Side-chain swaps in a minibinder against a Pedobacter sigma factor

A tryptophan, beside a patch of phenylalanines and an isoleucine, marks this mostly helical site on an RNA polymerase sigma-70 factor (ECF subfamily) from Pedobacter. Charged and polar residues make up much of the rest.

Target sequence: MVSNHKTDKQLLEALCLGDETAFRNLFNRHWEALFAFVSRMVGEDEQARDIVQNTFIVVWKNRNQLIIGDSLMPYLIKVARNETISLFRKNKVRLDGMELLARDLHAVENPENLFITKELNATIEVEMIKMPMSMKKCFQLSRYENKSIRDIAKELSLSEQTVKNNISEALNRLRKRIKLT

Starting minibinder, 93 residues: SESPARRLVRRLARRNRARGRSSLKDLLEANREEFLDFFSDPESSSDESQDEFIDLLSEEFGGKDLSAFKALRKPMRGFSAEEYYRMLVKLAE

Predicted complex (target, then binder):
Amino acid sequence: MVSNHKTDKQLLEALCLGDETAFRNLFNRHWEALFAFVSRMVGEDEQARDIVQNTFIVVWKNRNQLIIGDSLMPYLIKVARNETISLFRKNKVRLDGMELLARDLHAVENPENLFITKELNATIEVEMIKMPMSMKKCFQLSRYENKSIRDIAKELSLSEQTVKNNISEALNRLRKRIKLT
Amino acid sequence: SESPARRLVRRLARRNRARGRSSLKDLLEANREEFLDFFSDPESSSDESQDEFIDLLSEEFGGKDLSAFKALRKPMRGFSAEEYYRMLVKLAE
Repeated sequence: MVSNHKTDKQLLEALCLGDETAFRNLFNRHWEALFAFVSRMVGEDEQARDIVQNTFIVVWKNRNQLIIGDSLMPYLIKVARNETISLFRKNKVRLDGMELLARDLHAVENPENLFITKELNATIEVEMIKMPMSMKKCFQLSRYENKSIRDIAKELSLSEQTVKNNISEALNRLRKRIKLT
Repeated sequence: SESPARRLVRRLARRNRARGRSSLKDLLEANREEFLDFFSDPESSSDESQDEFIDLLSEEFGGKDLSAFKALRKPMRGFSAEEYYRMLVKLAE
């Protein structure tokens, strides 16, 4: 009876009409990918669960006001980043990655600039979720952990040429997606 | 016999009438230990008992929409009583 054909937009519209099954379907569709994203940022499962939970509570509370394109995931990523930053600021945790992210948010405190920056970051993260795992790991280790191609190759048991190819292809996918938006 | 969920909500409803009307958030904060006891009690911690509790609580507070609790609880199994309490407070905000 119930079909998996519904888009995120259709599910959100049904949720606005009080369809709790639509909310459950949106959660079940996206929570694992969102959890994986959040886990990369916080590194602790309990905090990641709280952030994923809080992110979907924001969806619930804003359900009547949300306007999305083809997928809810960019919005989920944006909210989860904000929840993560808020958690780290509240706990006064100082990490190099979180300091850089806080500086980016401070530099674009204008809501319009912040929204544009967050939308671009959300698009990047959605494309990363779609990447083959080997490619995603190569890209993440290079970009977010600043590891050399040699170190990445050793860590993942890949040739240096394979690591280079994976990073190059990851960048090509991201450039193509950003160009089309 | 009366379920733990019905017993708790009936007790809270009685207190709410005695104190005048409070927000759900104020009720949750004023009675934190009773909510934590409910979520940590093996007899009351089943999915069915928690679903009943949420429905009764929502009905008591003018149809306050707490249905997201049910949708979030199942995939995130393993939450402590304190995590479930925090989820409920957040929804009541």

The binder's fourth helix lies against target Trp60, Phe23 and Phe27, while its fifth runs along target Arg49, Asp50, Gln53 and Ile57. All structures and binding changes here come from a computer model's assessment of each variant, not from measurement. Each mutant is made from the best design so far and compared with it.

1. What does Asp65→Trp do in the loop before the binder's fourth helix? It is predicted to diminish binding. Asp65 rests against target Trp60 and forms a salt bridge with target Arg63, though it also lies near the like charge of target Glu20. With tryptophan, the binder cannot be placed reliably, so the lost charge pair and the added bulk are only possible causes. Asp65 stays.

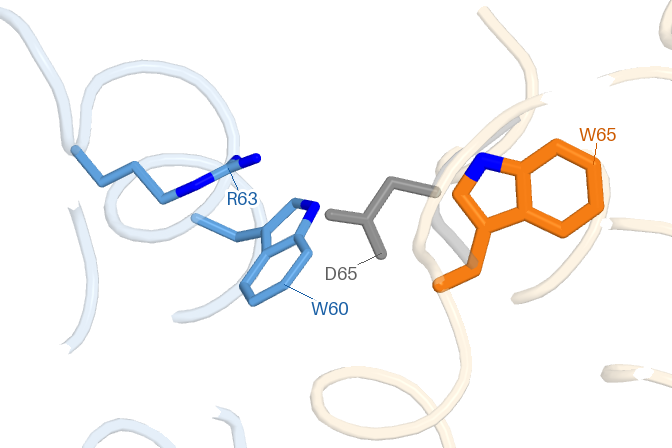
Asp65→Trp laid onto the earlier pose near target Trp60 and Arg63, with the old side chain gray, the new one orange and target residues blue. Throughout, dashed lines are the polar contacts of just the one model drawn; a bond that most other predictions lack is treated as absent in the text.

2. How does Ala68→Trp fare within the fourth helix? The swap is predicted to be damaging. Alanine's methyl group nestles against target Phe23 and Trp60, whereas the mutant has no dependable modelled fit. There is probably too little room between those rings for an indole, and the alanine remains.

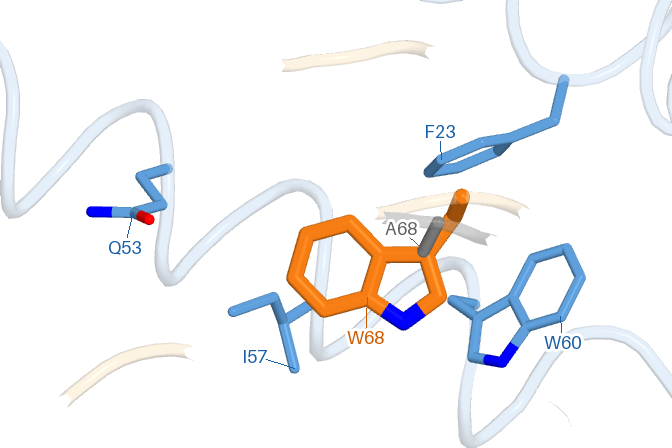
Ala68→Trp superimposed on the earlier pose, with target Phe23, Gln53, Ile57 and Trp60.

3. What comes of Phe79→Tyr, in the loop between the fourth and fifth helices? It is predicted to boost binding. The ring still lies against target Arg49 and Gln53, and the tyrosine adds a hydrogen bond to Gln53, while binder Met76 now reaches target Val52. This polar stretch may be a poor setting for a purely hydrophobic ring. Tyr79 is carried forward.

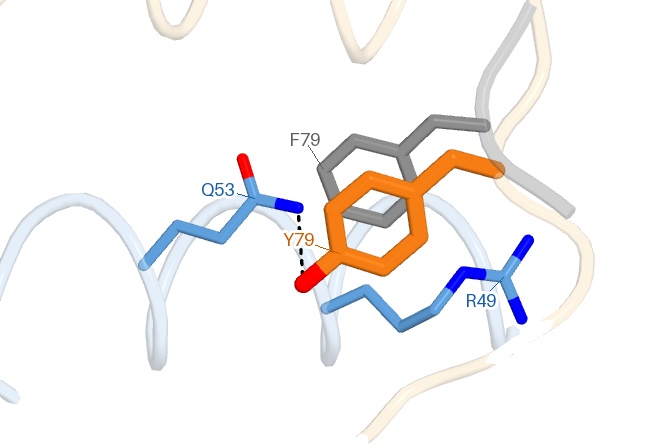
Phe79→Tyr beside target Arg49 and Gln53.

4. What happens with Lys90→Arg/Leu91→Lys in the fifth helix? The pair is predicted to destabilize the complex greatly. Beforehand, Lys90 touches target Asn54 and Ile57 and has a backbone hydrogen bond with target Lys61, while Leu91 leans on Ile57. The mutant's placement is uncertain. A charge in place of leucine could spoil that hydrophobic contact, but the swaps are not tested separately, and neither is kept.

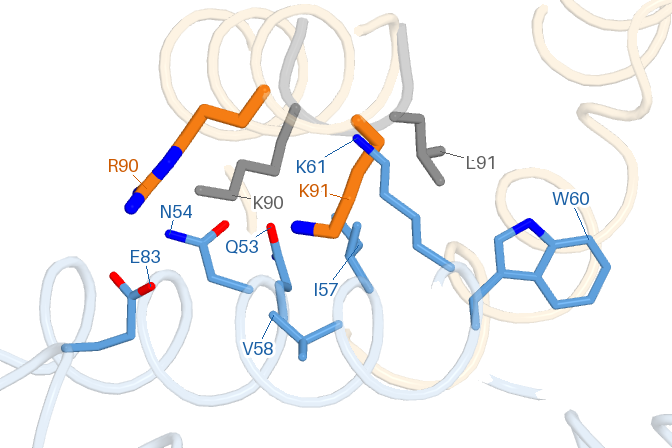
Lys90→Arg/Leu91→Lys laid onto the earlier pose near target Asn54, Ile57, Trp60 and Lys61.

5. How does the fourth helix take Leu72→Arg? This swap is predicted to diminish binding sharply. Leu72 sits in the hydrophobic patch formed by target Phe23, Phe27 and Ile57. No trustworthy arrangement emerges with arginine, plausibly because burying its charge there is costly. Leucine is retained.

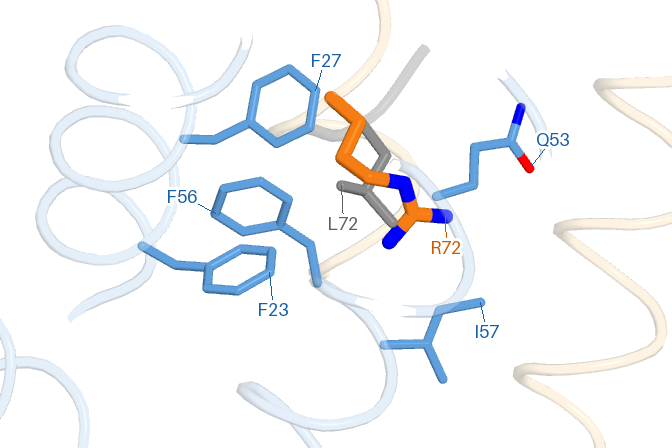
Leu72→Arg among target Phe23, Phe27, Phe56 and Ile57.

6. What about Glu82→Arg/Leu91→Tyr, toward opposite ends of the fifth helix? Together they are predicted to be highly damaging. Binder Glu82 only grazes target Glu46, and Leu91 contacts target Ile57. The mutant's position is too doubtful to read new contacts from, so the blame cannot be divided between the charge reversal and the larger ring. Both swaps are dropped.

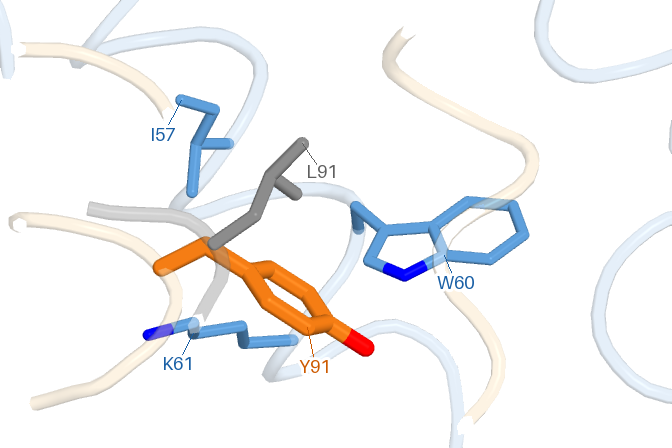
Leu91→Tyr superimposed on the earlier pose, with target Ile57, Trp60 and Lys61.

7. What is the effect of Met76→Trp, late in the fourth helix? It is predicted to be tolerated, with about the same result as methionine. Both side chains touch target Trp31, Arg49 and Val52, but tryptophan gives up target Phe27 and reaches Phe35. The exchange appears roughly even, and the best design so far keeps Met76.

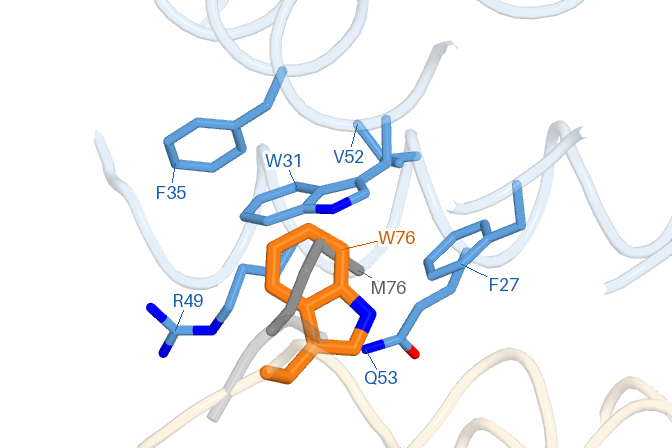
Met76→Trp with target Phe27, Trp31, Phe35, Arg49 and Val52.

8. What follows when Tyr79→Gly removes the loop's side chain? The swap is predicted to stabilize the complex. Glycine makes no lasting contact where tyrosine met target Arg49 and Gln53, and binder Pro75, Met76 and Glu83 lose their packing against target Trp31, Val52 and Glu46, respectively. The contacts do not explain the gain, though glycine may let the loop bend more comfortably. Gly79 is carried forward.

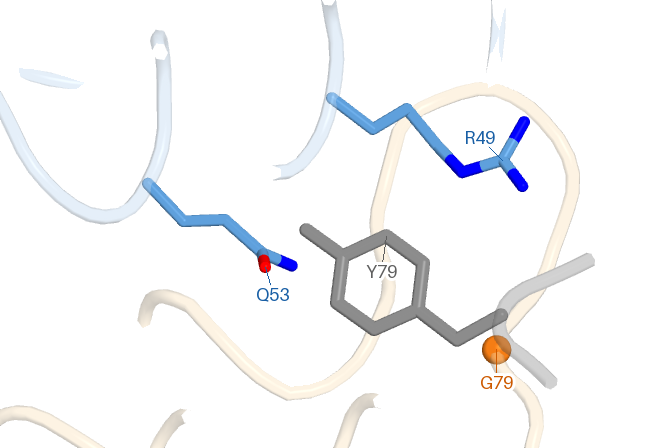
Tyr79→Gly next to target Arg49 and Gln53.

9. How does Leu72→Phe/Leu91→Glu, a swap in each contact helix, turn out? It is predicted to diminish binding. Phe72 adds target Gln53 and Phe56 to leucine's partners, but Glu91 merely brushes target Ile57 and Lys61, and binder Lys90 loses its hold on both. Gains elsewhere, including a salt bridge from binder Asp51 to target Arg24, apparently do not compensate. Both leucines stay.

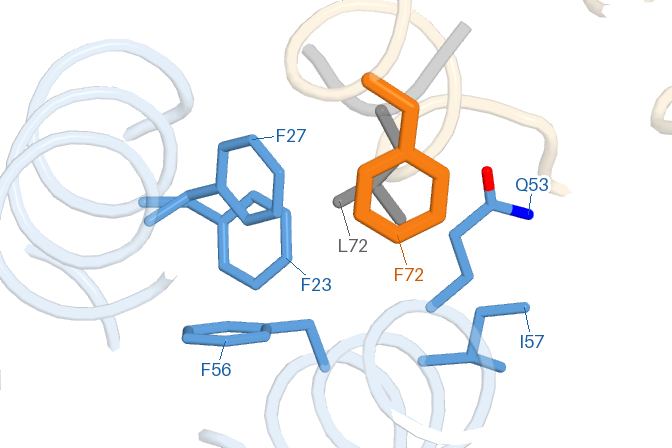
Leu72→Phe from the double mutant, with target Phe23, Phe27, Gln53, Phe56 and Ile57.

10. What does Leu72→Trp bring to the fourth helix? It is predicted to destabilize the complex severely. Leucine fits against target Phe23, Phe27 and Ile57, while the tryptophan mutant finds no convincing seat on the target. Being hydrophobic seems insufficient here if the side chain is too large. The swap is set aside.

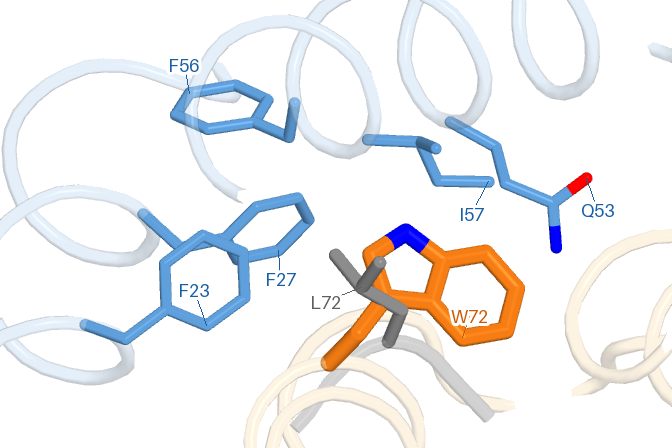
Leu72→Trp amid target Phe23, Phe27, Phe56 and Ile57.

11. Where does Lys90→Met in the fifth helix lead? It is predicted to be very damaging. Lysine lies along target Asn54 and Ile57, with its backbone hydrogen bond to target Lys61. Methionine offers a similar flexible chain without the charge, yet the modelled complex becomes unreliable. The positive charge may matter, perhaps because the target's own Glu83 is nearby. Lys90 remains.

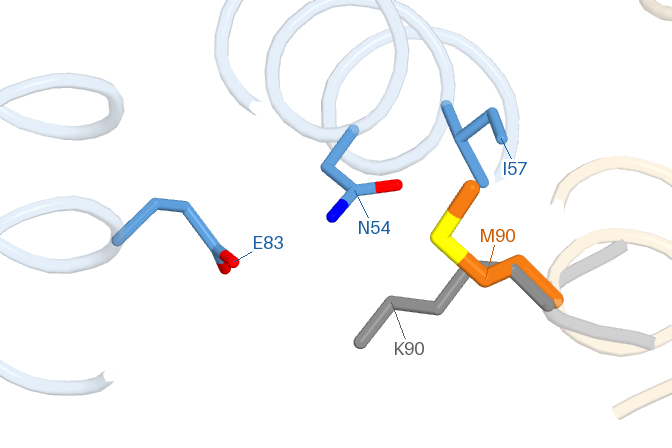
Lys90→Met laid onto the earlier pose near target Asn54, Ile57 and Glu83.

12. How does Leu72→Phe behave on its own? It is predicted to diminish binding. The ring keeps target Phe23, Phe27 and Ile57 and again adds Gln53 and Phe56, but binder Leu91 and Glu93 lose backbone hydrogen bonds with target Lys61. Extra bulk may shift the binder enough to loosen its C-terminal end, so added local contact need not help. The swap is not adopted.

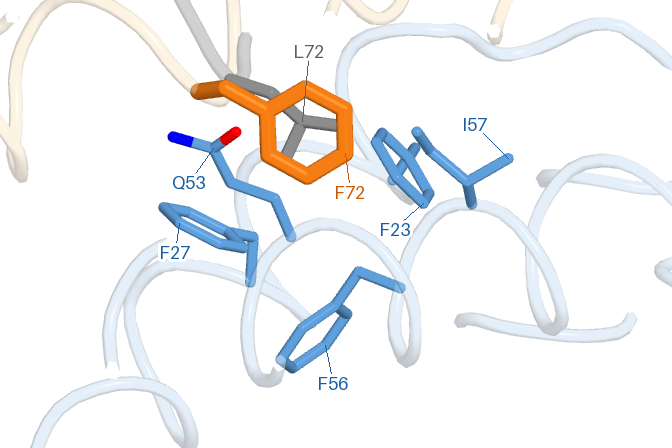
Leu72→Phe alone, with target Phe23, Phe27, Gln53, Phe56 and Ile57.

13. And Leu91→Phe, near the end of the fifth helix? It is predicted to destabilize the complex. Phenylalanine still meets target Ile57 and also reaches Trp60, but leucine's backbone hydrogen bond with target Lys61 disappears. The rigid ring may keep the helix end from settling as before. Leu91 is kept.

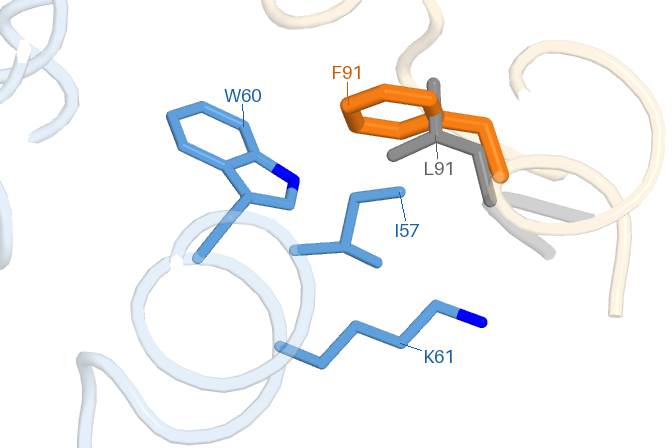
Leu91→Phe beside target Ile57, Trp60 and Lys61.

14. What results from Arg86→His, midway along the fifth helix? This mutant is predicted to diminish binding. Arginine forms a salt bridge with target Asp50, whereas histidine has no consistent partner, and binder Leu91 also loses its backbone hydrogen bond with target Lys61. Histidine is shorter and mostly uncharged, which likely makes it a poor match for this acidic spot. Arg86 stays.

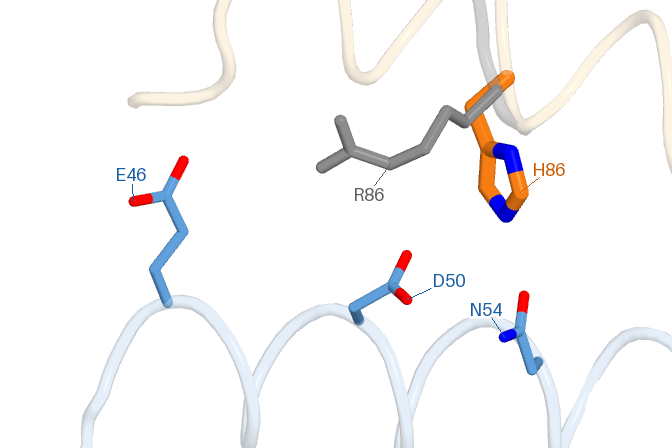
Arg86→His with target Glu46, Asp50 and Asn54.

15. How do the two helices respond to Leu72→Ile/Lys90→Arg? The pair is predicted to boost binding greatly. Ile72 keeps target Phe23 and Phe27 and trades Ile57 for Gln53. Arg90 preserves lysine's contacts and adds a salt bridge with target Glu83. Binder Pro75 regains target Trp31, and Met76 gains target Val52 and a backbone hydrogen bond with Arg49, although binder Leu91 loses its bond with target Lys61. The new charge pair and a reseated fourth helix may both contribute, but neither swap can be credited alone. Both are carried forward.

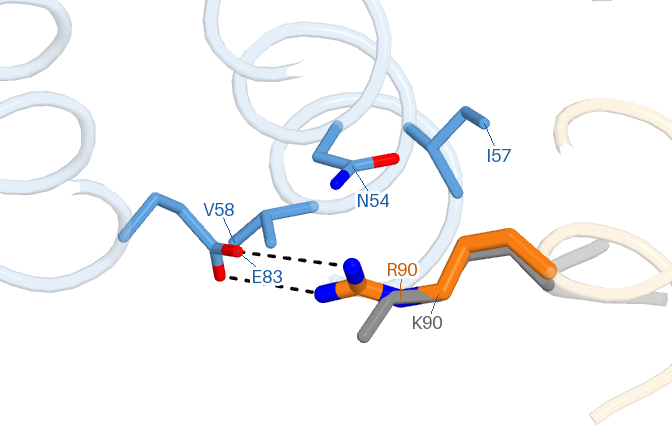
Lys90→Arg with target Asn54, Ile57, Val58 and Glu83.

16. What does Met87→Gln do in the fifth helix? It is predicted to be strongly damaging. Methionine rests against target Gln53, and glutamine keeps that contact, hydrogen-bonds to it and reaches target Ile57. Despite some gains elsewhere, binder Glu83 loses its own hydrogen bond to Gln53, and binder Met76 and Arg77 lose backbone hydrogen bonds with target Arg49. Glutamine may compete for Gln53 and upset this polar network. Met87 remains.

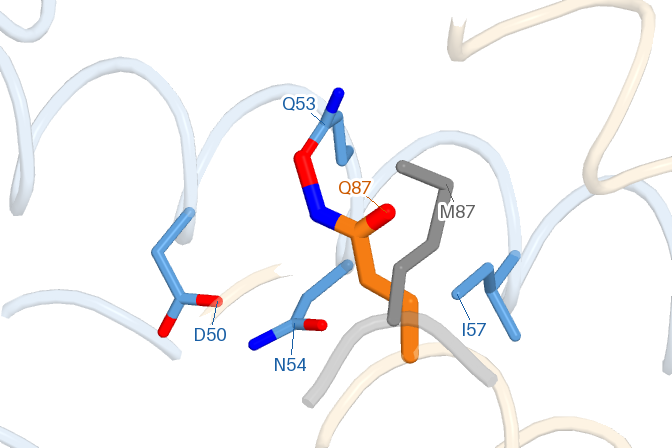
Met87→Gln near target Asp50, Gln53, Asn54 and Ile57.

The best design overall is mutant 15, which carries Leu72→Ile/Phe79→Gly/Lys90→Arg relative to the start. It is predicted to bind far better than the starting design, and its interface is modelled with confidence.

Final sequence: SESPARRLVRRLARRNRARGRSSLKDLLEANREEFLDFFSDPESSSDESQDEFIDLLSEEFGGKDLSAFKAIRKPMRGGSAEEYYRMLVRLAE

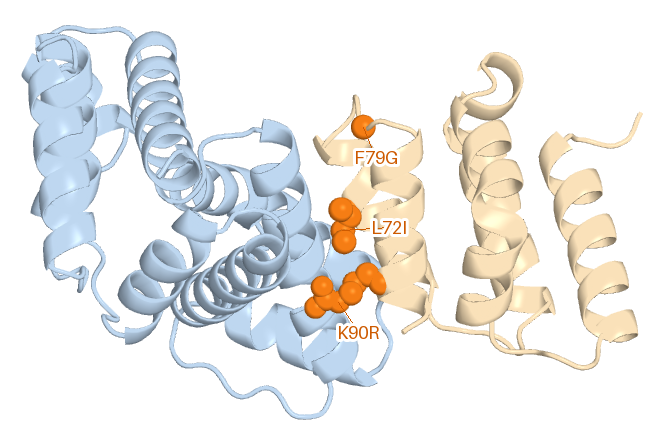
The whole final complex, with the target pale blue, the binder pale orange and the side chains that differ from the start as orange spheres.

Along the binder's fourth helix, the predictions favor compact hydrophobic side chains: alanine at 68 against target Phe23 and Trp60, and leucine or isoleucine at 72 against target Phe23 and Phe27. Position 76, by target Trp31, accepts methionine or tryptophan. In the flanking loops, aspartate is preferred to tryptophan at 65, and glycine does best at 79 without any lasting contact.

Along the fifth helix, they favor long positive side chains facing the target's acids, with Arg86 toward target Glu46 and Asp50, and Arg90 toward target Glu83 in a design that also has Ile72. Beside these, methionine suits 87 against target Gln53, and leucine suits 91 against target Ile57. The predictions argue against a bulky ring at 68, aromatic rings at 72 or 91, a positive charge at 72, removal of the charge at 86 or 90, and glutamine at 87, even where such a swap adds local contacts.